Side-chain substitutions in a minibinder against ComR

Our starting design is a helical minibinder of 63 residues, modelled against the HTH-type transcriptional repressor ComR from Pseudomonadota. Its second helix lies across the target's helices, with its third helix alongside.

Here is the target: MVGVRQFDEDEVIATALDVFWRKGLHDATMQDLAAATGVQRGSLYNAYGDKEAIFLRAFDQYAEQFLEAAGNALGRGDAAAGLKNFFEMIIVNMTDGAPPRGCLTTRTALDATISSAEVRQRVRDVLAGLEALVAKTISATPGRRSRADANRLARVIVTFTRGLAVMERAGYSRKQLKETAATFIDAVVGDR

And here is the starting design: MTELERHMIVREQIWLKIFAKKQRRAGEPATDEALVEYLVAYRDRLAGRPYWPQSQRLRRLLQ

Modelled complex:
Amino acid sequence: MVGVRQFDEDEVIATALDVFWRKGLHDATMQDLAAATGVQRGSLYNAYGDKEAIFLRAFDQYAEQFLEAAGNALGRGDAAAGLKNFFEMIIVNMTDGAPPRGCLTTRTALDATISSAEVRQRVRDVLAGLEALVAKTISATPGRRSRADANRLARVIVTFTRGLAVMERAGYSRKQLKETAATFIDAVVGDR
Amino acid sequence: MTELERHMIVREQIWLKIFAKKQRRAGEPATDEALVEYLVAYRDRLAGRPYWPQSQRLRRLLQ
């Protein structure tokens, strides 16, 4: 009864994330969370609230790490290398698992069963964070456009990554996604 | 750590940070072997399925 005597909140939240990734917010139950975490349902309720409150905590934990990983990928090498690293990070993460788990952010954004304004805002915050990181990378390129142009291109790039996530859900392989991203990078960011 | 994190997916990076924090609080070393034992024991038992890391470094430690 590890969870009953003393539970690590970070472990509980990371475990809950796995449940939400598999089932989605709507289909996941407090009982599923209790079973996965080893923490009694009443204790989860008392500590965190309902499943939406737990989901928000889990999403925030993931989003923080995801944005950190994106920033680290973008920061390696010049802007072109950074974008390549960024797409690699995204594609590898969404194709993890057998079967692949997909992109949590995109799956949450597209989940028609979610009506929560707070969940929608979290998704917007992640996407805005990605746009800011990509725009910063573009702006560091000599001869690159104004700040407004960098922001517009960053939105195009982040929008494209959402398309990759949709293609993955349709059964496109990691290899196909990497090939598509490489073509996109050449078309949009190449030194012409 | 930064080099290892570069080869881990985001979900694995979250668990690495949790493990490192637990080791610091316990005053114990955060070795790669201890990390692998932690991930295997925790996720297999609580999640009910085998863990197979994406990181080649962690995979070698499982051998």

Along the second helix, binder V10 and I14 rest against target Y62 and Q65, while binder R11, K17, K21 and K22 pair with acidic target side chains. Every structure and binding outcome here is computed rather than measured. Each trial alters the best design so far, which we call the working design.

1. We change the binder from M to L at position 8, and no net effect on binding is predicted. Neither side chain keeps in touch with the target from this loop. Binder Y42 loses hydrogen bonds to target T15 and the target E11 backbone, apparently at little cost. We keep M8.

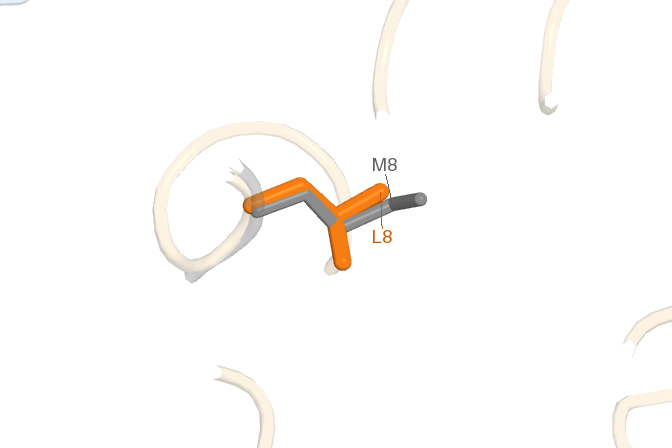
M to L at position 8, with no target residue near enough to draw; close-ups show the old side chain in gray, the new in orange and target residues in blue. The close-ups each come from a single predicted structure, whose polar contacts are dashed; the description keeps to bonds found in a majority of the models.

2. Next comes I to Y at position 14, and the predicted verdict is strongly destabilizing for binding. In the second helix, isoleucine nestles against target Q61, Y62 and Q65. With tyrosine, the binder cannot be placed reliably, so we can only infer that the large ring does not fit. We keep I14.

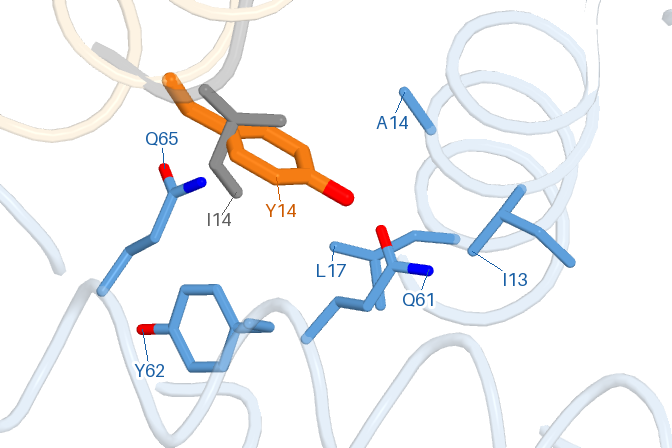
I to Y at position 14, beside target A14, L17, Q61, Y62 and Q65.

3. Judged against the working design, the variant with I to T at position 14 has a looser predicted hold. Threonine only grazes target A14, Q61 and Q65, and binder K22 and Y42 lose contacts with target E11. With both a bulkier and a smaller, more polar residue faring worse, this site seems to prefer a medium-sized hydrophobic side chain. I14 stays.

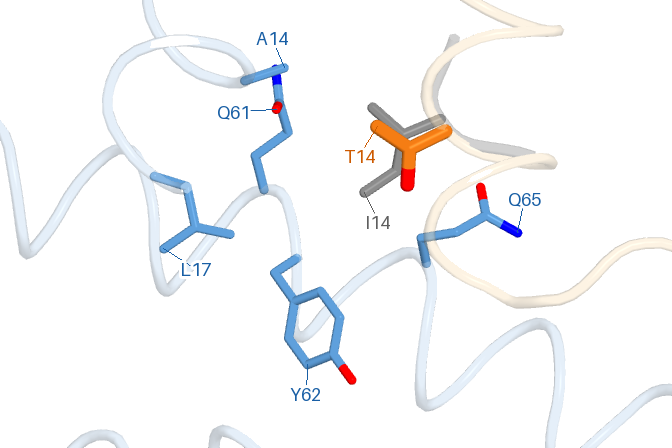
I to T at position 14, beside target A14, L17, Q61, Y62 and Q65.

4. With I to H at position 18, predicted binding appears greatly diminished. Isoleucine, a turn further along the helix, lies against target D10 and E11, whereas the histidine variant has no dependable placement. Even acidic side chains have nonpolar stems, and an aliphatic residue may cover them better than a polar ring. I18 stays.

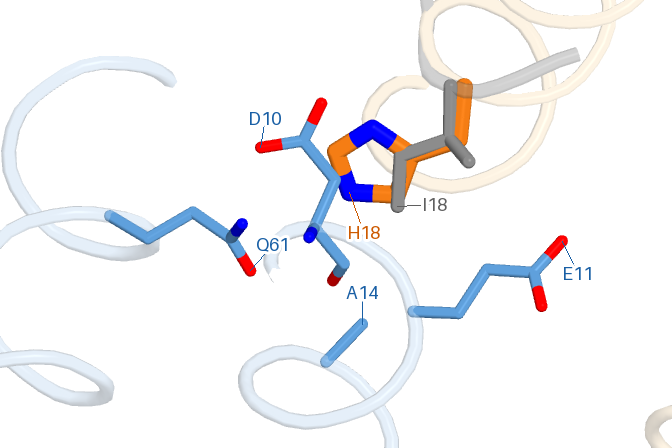
I to H at position 18, with target D10, E11, A14 and Q61.

5. Substituting Y to N at position 51 renders the binder stickier in the prediction. Neither residue engages the target steadily from this loop, so the effect is probably indirect. Binder Y42 now meets and hydrogen-bonds to target D18, and binder R43 forms a salt bridge with target D96. These gains may outweigh the contacts that binder K22 and Y38 give up around target D8 and E11. N51 enters the working design.

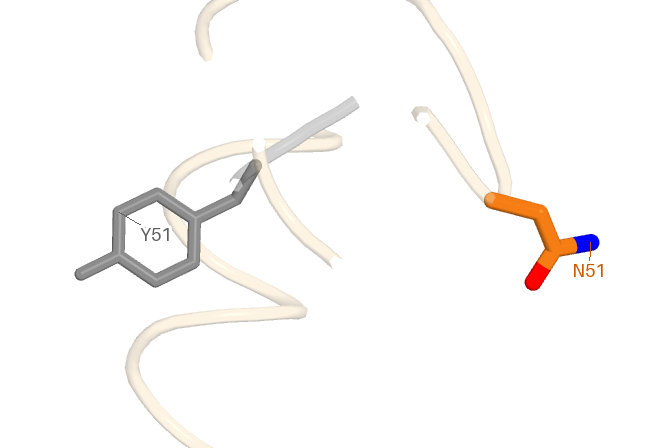
Y to N at position 51, with the old binder overlaid on the new pose and no target residue in range.

6. We compare L to H at position 46 with the working design, and its predicted binding is worse. Leucine, in the third helix, leans on target D18. Histidine meets target T37 instead, the binder shifts, and binder Y42 loses its hydrogen bond to target D18. Leucine probably helps seat this helix, and we keep it.

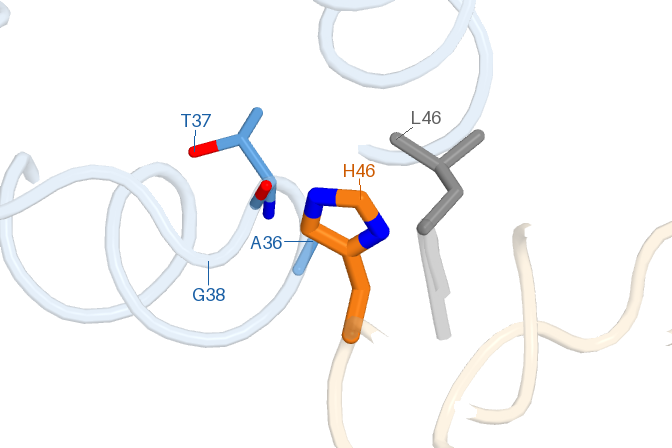
L to H at position 46, with the old binder overlaid on the new pose, near target A36, T37 and G38.

7. We change K to S at position 17, and what follows is a predicted impairment of binding. From the second helix, lysine lies along target Q65, hydrogen-bonds to it and forms a salt bridge with target E68. Serine merely brushes that glutamine, so both reach and charge seem useful here. K17 stays.

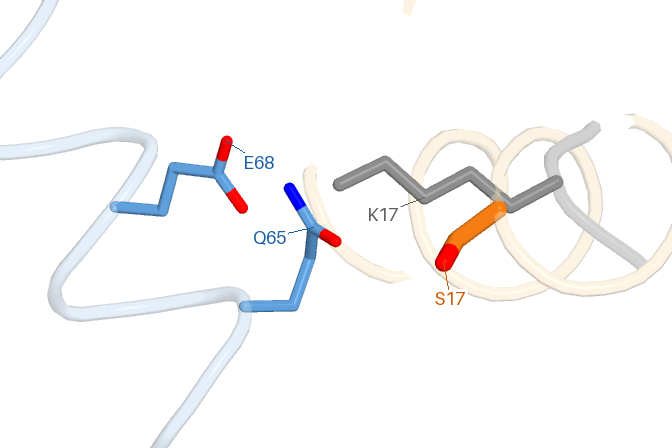
K to S at position 17, facing target Q65 and E68.

8. For W to S at position 52, the computed verdict is stabilizing for binding. Tryptophan in this loop touches target A98, while serine makes no lasting contact, and binder R25 loses its salt bridge to target D8. The contacts do not explain the gain. We carry S52 forward.

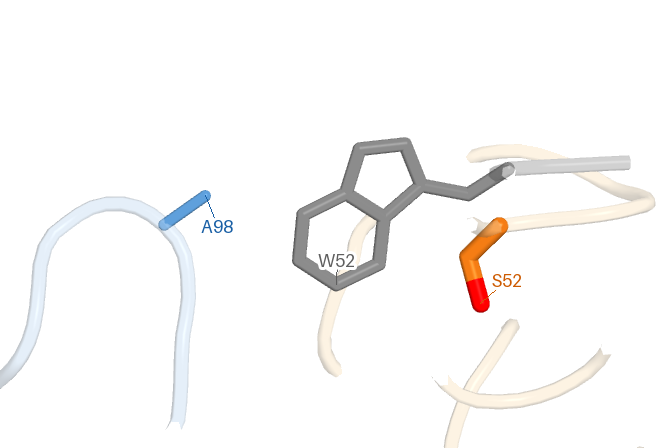
W to S at position 52, near target A98.

9. Against the working design, L to A at position 16 gives a looser predicted hold. Neither residue has a stable target contact from this spot in the second helix. Elsewhere, binder I9 leaves target N93, and binder R11 presses against the like-charged target R101. That rearrangement may contribute, though the link is uncertain. The working design is unchanged.

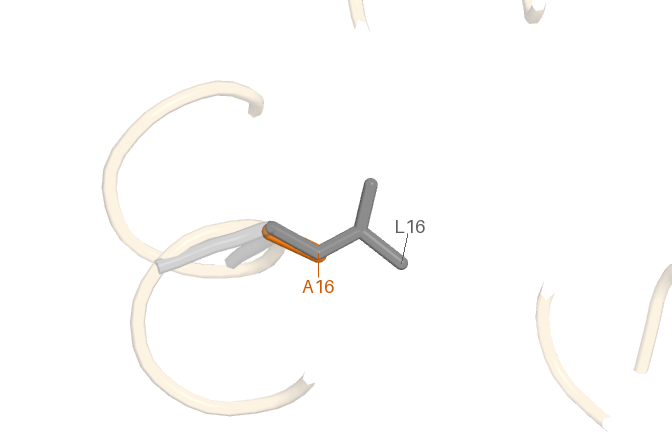
L to A at position 16, with no target residue close enough to show.

10. In the presence of I to T at position 9, modelled binding appears diminished. Isoleucine, in the loop before the second helix, touches target N93 and D96, and threonine keeps only the latter. Binder E12 approaches the like-charged target D96, while binder Y42 and L46 let go of target D18. A polar side chain may suit this position less well, and we set the substitution aside.

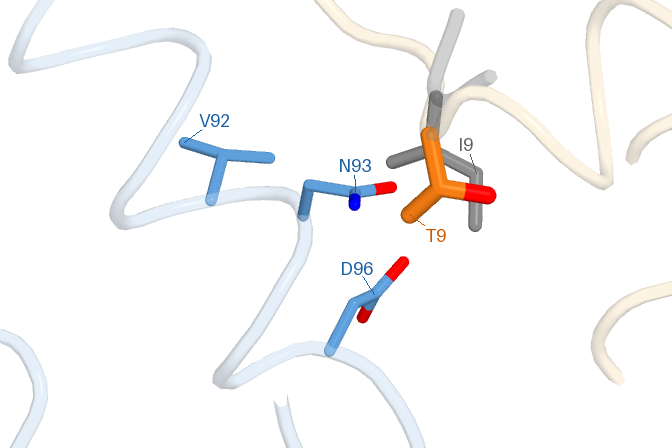
I to T at position 9, beside target V92, N93 and D96.

11. Substituting Q to K at position 54 is predicted to make the binder far less sticky. Glutamine, in the fourth helix, only skims target D96, G97 and A98, and lysine finds no steady partner. Binder R43 loses its salt bridge to target D96, and binder R11 crowds target R101. The added charge may disturb these pairings, although the direct contacts hardly explain so large a drop. Q54 stays.

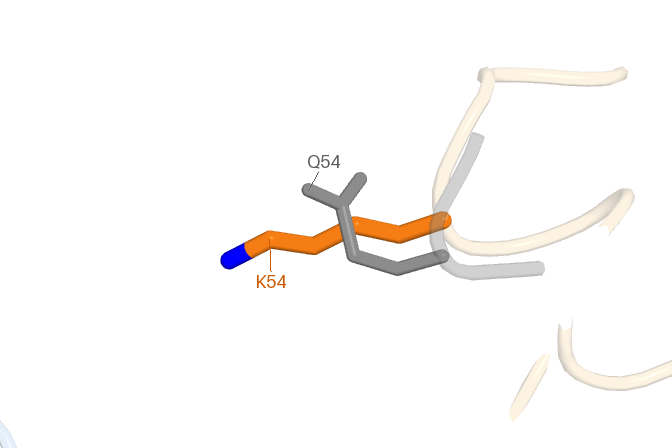
Q to K at position 54, with the old binder overlaid on the new pose and no target residue near enough to draw.

12. We now compare a triple variant with the working design: R to Y at position 6, K to N at position 22 and Y to H at position 38. Its predicted binding is far worse. In the first helix, binder Y6 still touches target R76, without arginine's like charge. Binder N22 lacks lysine's salt bridge to target E11, and binder H38, in the third helix, loses tyrosine's light touch on that glutamate. The lost bridge is a plausible cause, but no variant isolates it. We keep none of the three.

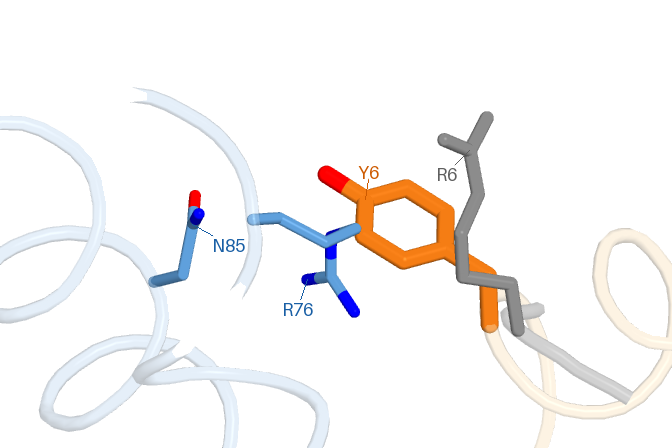
R to Y at position 6, with target R76 and N85.

13. We change R to D at position 6, R to M at position 11 and Y to H at position 38, with no net effect on predicted binding. Binder D6 scarcely reaches target R76, and binder H38 again has no regular partner. At position 11, arginine bridges to target D18 and touches target W21, whereas methionine settles against target L17, W21 and Y62. Hydrophobic contact may compensate for the salt bridge, but we cannot separate the three effects. The working design stands.

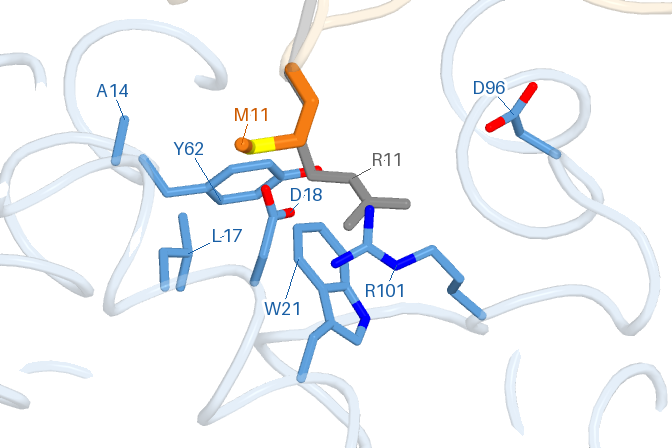
R to M at position 11, among target residues including L17, D18, W21 and Y62.

14. For M to L at position 8, I to V at position 9 and L to A at position 16 together, the predicted verdict is stabilizing for binding. Binder positions 8 and 16 remain without firm target contacts. Valine keeps target D96 and loses target N93, as threonine did, but stays nonpolar, and binder R25 regains its bridge to target D8. Alone, binder L8 is neutral in an earlier design, A16 is unfavorable and V9 is untested. The credit therefore belongs to the combination, which the contacts do not fully explain. We carry all three forward.

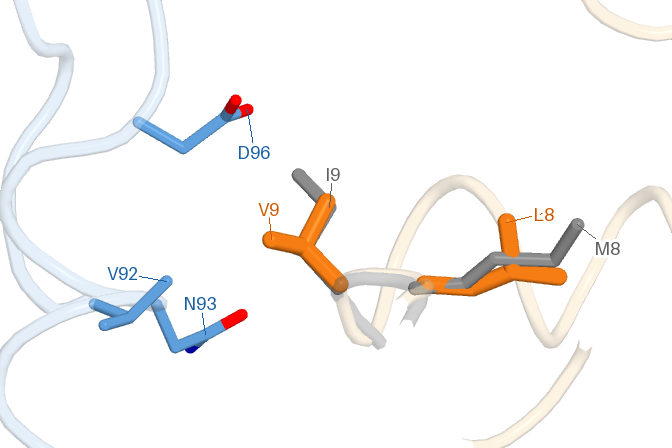
I to V at position 9 and M to L at position 8, with target V92, N93 and D96.

15. Judged against the working design, W to Q at position 15 leaves the predicted hold neither firmer nor looser. Tryptophan, in the second helix, covers target E11 and A14, while glutamine only just reaches the alanine. Binder I14 recovers a contact with target Y62, perhaps offsetting the loss. We keep W15.

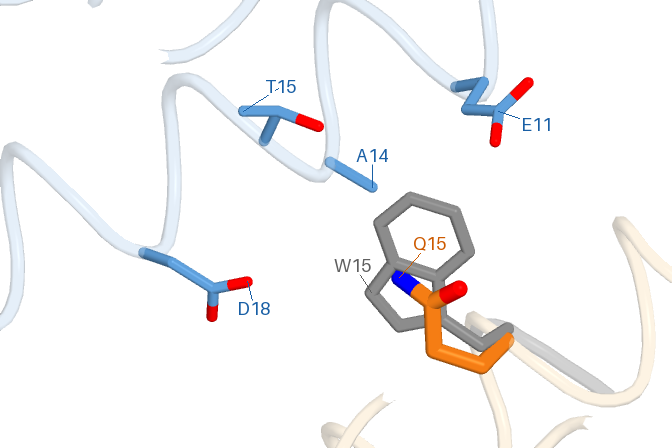
W to Q at position 15, beside target E11, A14, T15 and D18.

The best design overall is this one: MTELERHLVVREQIWAKIFAKKQRRAGEPATDEALVEYLVAYRDRLAGRPNSPQSQRLRRLLQ

It carries L8, V9, A16, N51 and S52. Its predicted binding is far better than that of the starting design, and its interface is modelled with confidence.

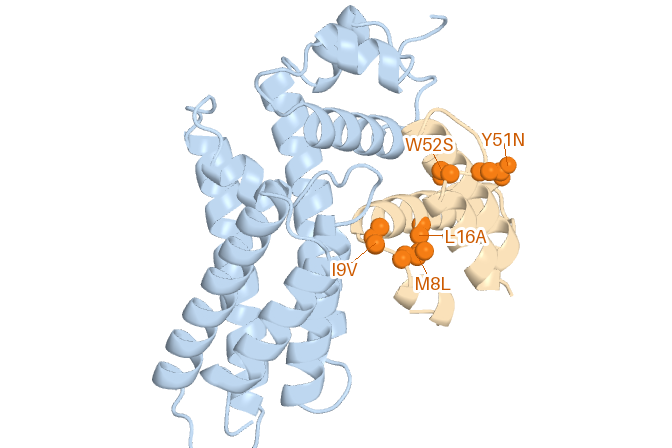
The final complex, with the target in pale blue, the binder in pale orange and the side chains that differ from the start as orange spheres.

So what does ComR want from a binder? The predictions favor a helix with compact hydrophobic side chains, placing binder I14 against target Q61 and Q65, and binder I18 against target D10 and E11. Binder V10, never varied, adds contacts around target Y62 and F66. Long, positive side chains flank this core, most clearly binder K17 at target Q65 and E68, and probably binder K22 at target E11. From the third helix, binder Y42 and L46 meet target D18.

The predictions also favor a nonpolar residue at binder position 9, and small polar residues over aromatic ones at 51 and 52. Position 15 tolerates glutamine, and position 11 may accept methionine. They argue against tyrosine or threonine at 14, histidine at 18 or 46, serine at 17 and lysine at 54.